Mutations in a minibinder against yeast phosphatase PSR1

The binder covers a patch of helix, strand and loop on the FCP1 homology domain of Saccharomyces cerevisiae phosphatase PSR1, where prolines and other nonpolar residues lie beside several acidic side chains. All structures and changes in binding described here come from computational prediction, with no laboratory measurement.

Target sequence: STKGKKCLILDLDETLVHSSFKYLRSADFVLSVEIDDQVHNVYVIKRPGVEEFLERVGKLFEVVVFTASVSRYGDPLLDILDTDKVIHHRLFREACYNYEGNYIKNLSQIGRPLSDIIILDNSPASYIFHPQHAIPISSWFSDTHDNELLDIIPLLEDL

Starting binder, 89 residues: MNMTKEAREYYLKFVKKQIEIAKKIKSKEKQRELLALIQQFIVVFGVGAKEMKKKLKKAIKNTDKDLELSKKYGIEILKFYLDELKKLE

Here is the predicted structure of the unmutated complex.
Amino acid sequence: STKGKKCLILDLDETLVHSSFKYLRSADFVLSVEIDDQVHNVYVIKRPGVEEFLERVGKLFEVVVFTASVSRYGDPLLDILDTDKVIHHRLFREACYNYEGNYIKNLSQIGRPLSDIIILDNSPASYIFHPQHAIPISSWFSDTHDNELLDIIPLLEDL
Amino acid sequence: MNMTKEAREYYLKFVKKQIEIAKKIKSKEKQRELLALIQQFIVVFGVGAKEMKKKLKKAIKNTDKDLELSKKYGIEILKFYLDELKKLE
Repeated sequence: STKGKKCLILDLDETLVHSSFKYLRSADFVLSVEIDDQVHNVYVIKRPGVEEFLERVGKLFEVVVFTASVSRYGDPLLDILDTDKVIHHRLFREACYNYEGNYIKNLSQIGRPLSDIIILDNSPASYIFHPQHAIPISSWFSDTHDNELLDIIPLLEDL
Repeated sequence: MNMTKEAREYYLKFVKKQIEIAKKIKSKEKQRELLALIQQFIVVFGVGAKEMKKKLKKAIKNTDKDLELSKKYGIEILKFYLDELKKLE
């Protein structure tokens, strides 16, 4: 049940995972994604602690993934990543407000009072309409010693 | 400024990390990304925001023209907040 819980909005790329069209030996898994009638391999690596992070915040929040990426990439990725089905809703590029080619995540459209929404996104451009509801997090690419997802949990528990 | 111990510990680690990233930036694109994070941190922390926003504007203004000067201003803002976070201990 999510009744009475705040809503935690999570970005996908460079926040929870990093993906590349170029081969990565360290890839945790590989997606086959069709783009313009051609199938491409997308090599995905998980940010350290992401599965524990999702499990723990899923007990505290209504969890929503909100990404500027397309569903044909995001859905299969999240199907693998979110094995415990912690993520309550998935929002993709079409849910973003497109301003001059920049995809903005308009939190007013989530259907919850803004006072109940927190967003974690490595790109401040994504939340320029609602910066007071965002907690900054670093972009992640490959650092296996990164602990930022787990480090933020105690802060989130105090909200 | 008042914040929880847990928030302080997160932001202290975050700011230290951004300082190290800032020192290694070699491209205008990476510098713009850092300055956007700094702007967000000013919003979150709030202390000295007027003065730090002025310095941020100088950093942004110089990003295309003088990357090293832009980096210097960005690092100064981060060091200001590092010092403020240490005072809360």

The binder's first helix lies along the target's acidic helix, from Glu148 to Asp158, and against Ile135 to Ser138. Its second helix covers the target's Pro124, Tyr127 and Pro131.

Round 1 tries Y10N in the first helix. The binder's Tyr10 rests against the target's Glu148, Asp151, Ile152 and Leu155, with hydrogen bonds to Glu148 and the Pro136 backbone. Predicted binding is weaker than for the starting design. Asn10 only grazes the target's Ile135, Pro136 and Leu155, and the binder shifts, probably because the short amide cannot fill the ring's space.

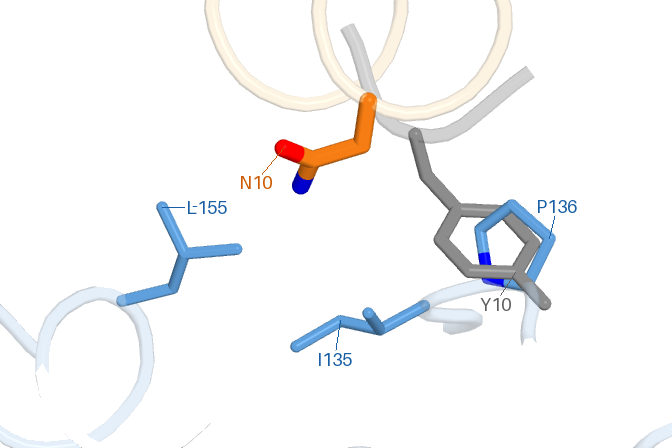
Y10N near the target's Ile135, Pro136 and Leu155, with the old side chain in gray, the new one in orange and target residues in blue. In every panel, a dashed line is a polar contact in that particular model; the text counts only contacts that most of the models share.

Round 2 makes T4R in the loop before the first helix, where Thr4 touches and hydrogen-bonds to the target's Asp158. The variant scores far below the starting design. Arg4 lies against the target's Gln132 instead, and the displaced binder loses contacts at Pro154 and Leu155. Although arginine could pair with an aspartate, this spot seems to suit a short hydrogen-bonding side chain.

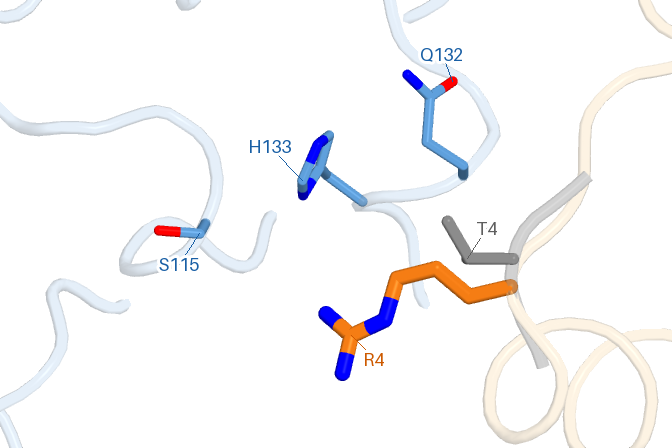
T4R with the target's Ser115, Gln132 and His133, the old binder overlaid on the new pose.

Round 3 tests E6S in the first helix. Glu6 contacts the target's Pro154 and holds its negative charge near Asp158. This mutant is predicted to bind more tightly and becomes the best design so far. Ser6 still touches Pro154 and forms hydrogen bonds to its backbone and to Asp158, so the likely gain is the exchange of repulsion for a favorable polar contact.

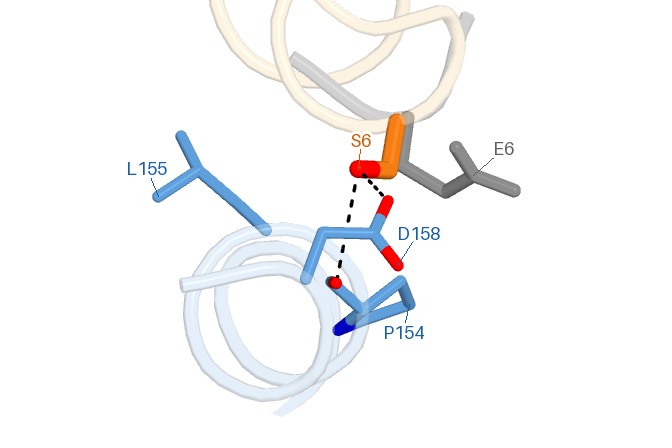
E6S beside the target's Pro154, Leu155 and Asp158.

Round 4 adds Q18Y to the Ser6 design. Gln18, further along the first helix, hydrogen-bonds to the target's Ser138. The mutation is predicted to be damaging. Tyr18 keeps that bond and adds one to the target's Glu148, but the binder moves, taking Ser6 off the target's Pro154 and Ala7 off Leu155. Making room for the ring may cost more than its contacts return.

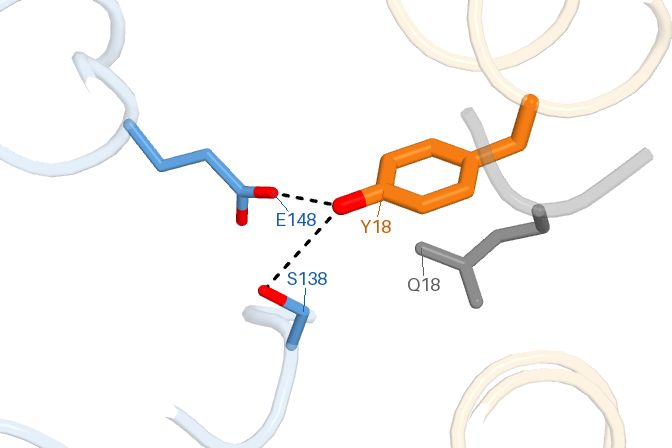
Q18Y with the target's Ser138 and Glu148.

In round 5 the mutation is Y11I, at a first-helix tyrosine that leans on the target's Ile135, Pro136 and Leu155. Predicted binding is probably weaker, and Tyr11 stays. Of those partners Ile11 retains only Pro136, and the binder's Gln40 loses its hold on the target's Pro131. The smaller, branched side chain may cover this nonpolar surface less well.

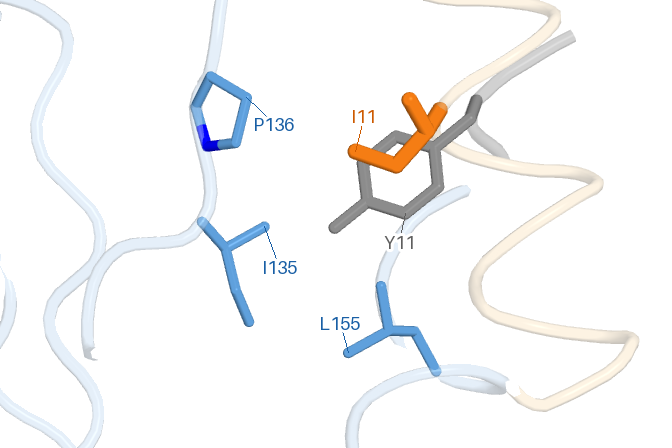
Y11I with the target's Ile135, Pro136 and Leu155.

Round 6 introduces K13V in the first helix, where Lys13 forms a salt bridge with the target's Asp151. The change is predicted to be tolerated, without gain, and is not kept. Val13 hardly reaches Asp151, which suggests that the salt bridge contributes little.

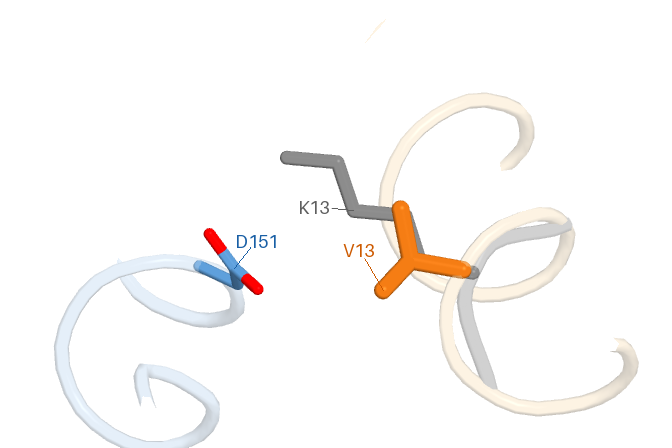
K13V next to the target's Asp151.

Round 7 moves to the second helix with V44F. Val44 makes only glancing contact with the target's Ala134 and Pro136. By the model, the variant is less likely to bind than the best design so far. Phe44 merely brushes the target's Pro131, Gln132 and Ala134, while the binder's Ala36 loses Pro124 and its Gln40 loses Pro131. The ring appears to disturb its neighbors without finding a seat of its own.

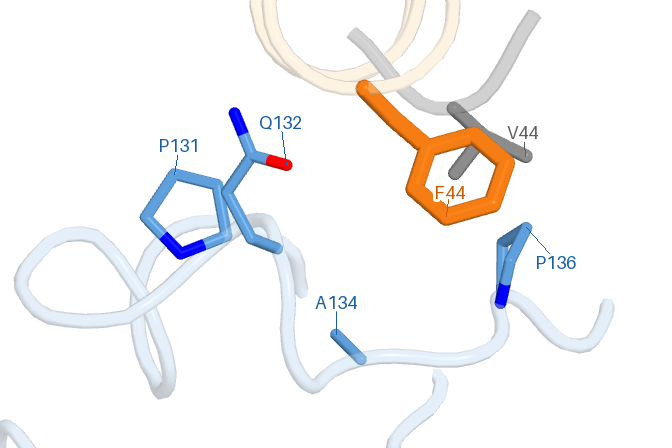
V44F with the target's Pro131, Gln132, Ala134 and Pro136.

Round 8 examines F14H. Phe14, in the first helix, lies over the target's Pro136, Ile137 and Ser138. Predicted binding is about the same, so Phe14 remains. His14 covers the same residues and adds a hydrogen bond to the target's Glu148, suggesting that coverage by a flat ring is what counts here.

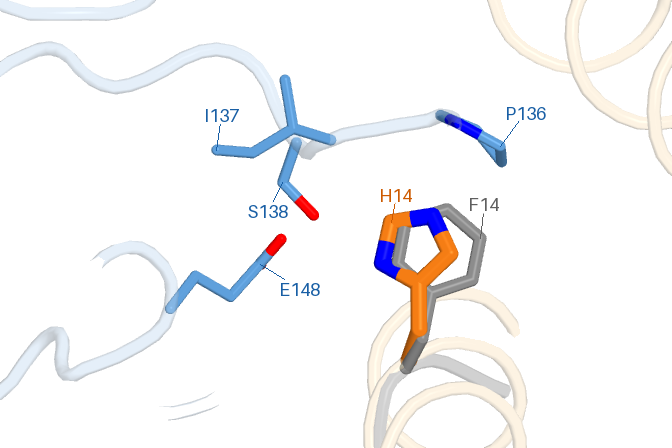
F14H with the target's Pro136, Ile137, Ser138 and Glu148.

Round 9 makes A7M at a first-helix alanine that touches the target's Leu155. It scores level with the best design so far and is set aside. Met7 meets the same leucine, so its extra length seems to buy little.

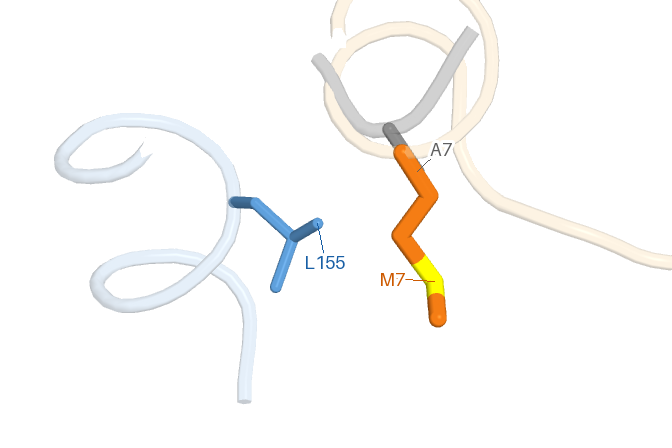
A7M beside the target's Leu155.

Round 10 tries Y10H. In the current design, Tyr10 contacts the target's Asp151, Ile152 and Leu155 and hydrogen-bonds to Glu148 and the Pro136 backbone. The mutant is predicted to bind more weakly. His10 preserves the backbone bond and the contacts with Ile152 and Leu155, but loses Glu148 and Asp151. As with asparagine, the likely trouble is a side chain too short to span the site.

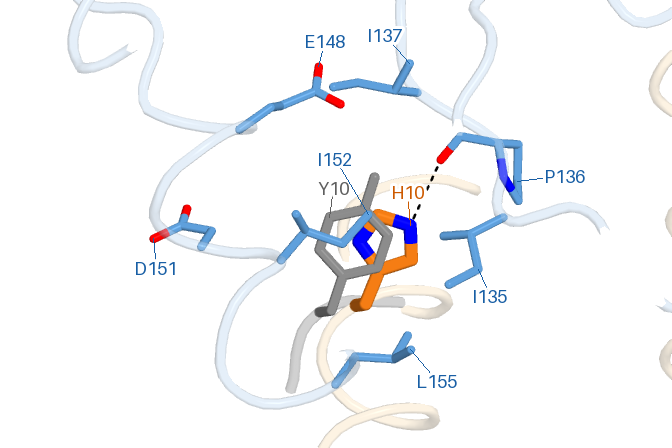
Y10H among the target's Ile135, Pro136, Ile137, Glu148, Asp151, Ile152 and Leu155.

Round 11 tests A7K, again replacing the alanine against the target's Leu155. Predicted binding is essentially unchanged, and Ala7 stays. Lys7 also contacts Leu155, presumably through the nonpolar stem of its side chain. Alanine, methionine and lysine all seem to supply the modest contact needed.

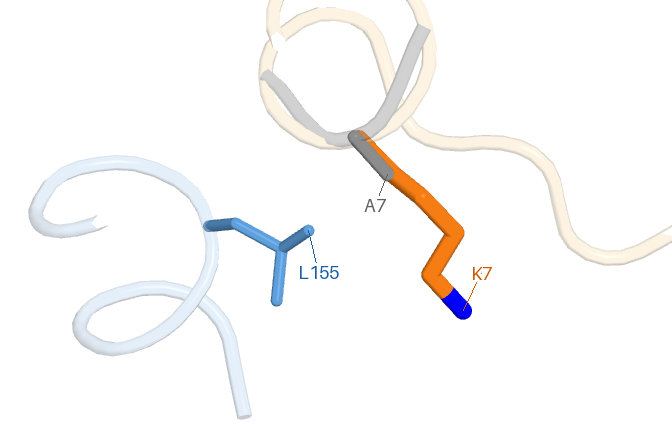
A7K beside the target's Leu155.

Round 12 brings D83E in the fourth helix, where Asp83 has no lasting contact with the target. The variant scores slightly above the best design so far and is carried forward. Glu83 makes no stable contact either. The binder's Tyr10 gains the target's Ile135, but that also occurs in variants that do not improve, so the contacts do not explain the result.

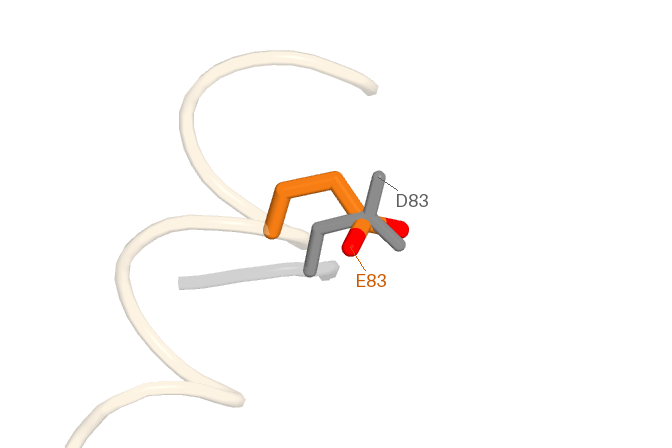
D83E, with no target residue close enough to be drawn.

Round 13 adds Q40Y to the design carrying Ser6 and Glu83. Gln40, in the second helix, touches the target's Tyr127 and Pro131 and hydrogen-bonds to the backbones of Pro131 and Ala134. The mutation is predicted to be advantageous and is kept. Tyr40 gives up the bond to Pro131 but holds the one to Ala134, and spreads across Tyr127, Pro131, Ala134 and Pro136. The binder's Val44 also settles against the target's Pro131 and Gln132. Aromatic rings sit well against prolines, which plausibly accounts for the gain.

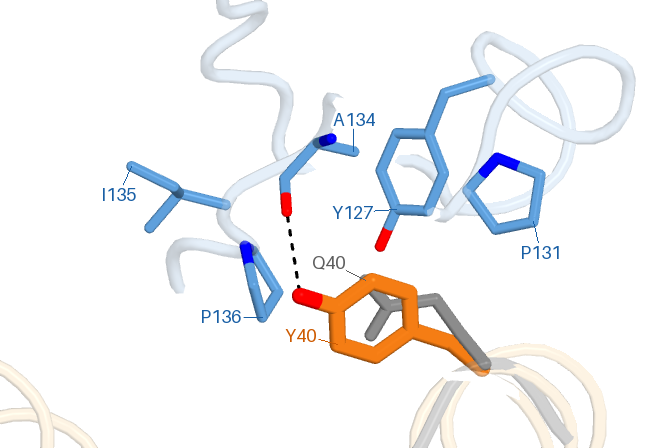
Q40Y with the target's Tyr127, Pro131, Ala134, Ile135 and Pro136.

Round 14 makes Y10R. Tyr10 now lies against the target's Ile135, Asp151, Ile152 and Leu155 and hydrogen-bonds to the Pro136 backbone. Predicted binding is far weaker. The model cannot place this binder reliably, so no contacts can be assigned to Arg10. Despite the nearby acids, a flexible, charged side chain is probably a poor substitute for a ring in this largely nonpolar site.

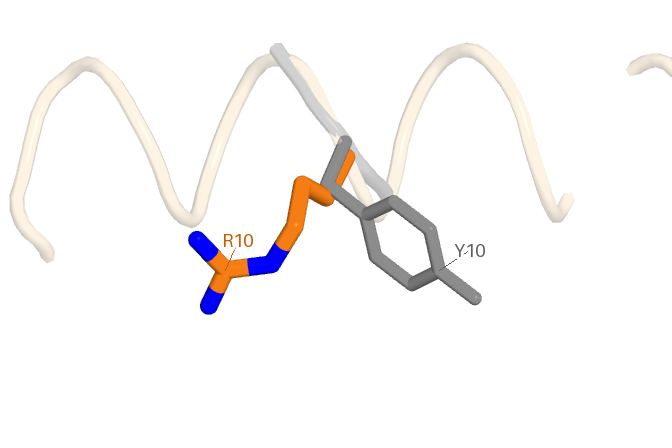
Y10R, with the old binder overlaid on the new pose and no target residue near enough to be drawn.

The best design overall carries E6S, Q40Y and D83E, and its predicted binding is far stronger than that of the starting design, with a confidently modelled interface.

Final sequence: MNMTKSAREYYLKFVKKQIEIAKKIKSKEKQRELLALIQYFIVVFGVGAKEMKKKLKKAIKNTDKDLELSKKYGIEILKFYLEELKKLE

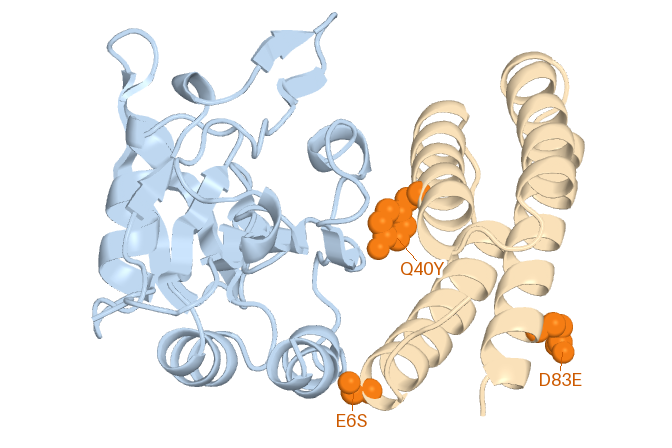
The final complex, with the target in pale blue, the binder in pale orange and the side chains from E6S, Q40Y and D83E as orange spheres.

The predictions favor a binder with a tyrosine on each contacting helix. Tyr10 reaches the target's Ile135, Ile152 and Leu155 while bonding to the Pro136 backbone, and asparagine, histidine and especially arginine all score below it. Tyr40 covers the proline-rich patch and bonds to the target's Ala134 backbone. Near the target's Asp158, they favor short hydroxyl side chains, Thr4 and Ser6. Binder position 14 accepts either ring tested, position 11 probably prefers tyrosine to isoleucine, and positions 7 and 13 tolerate the changes tried. The predictions argue against an acid at position 6 and against the larger side chains tried at 4, 18 and 44, each of which comes with lost contacts elsewhere in the interface.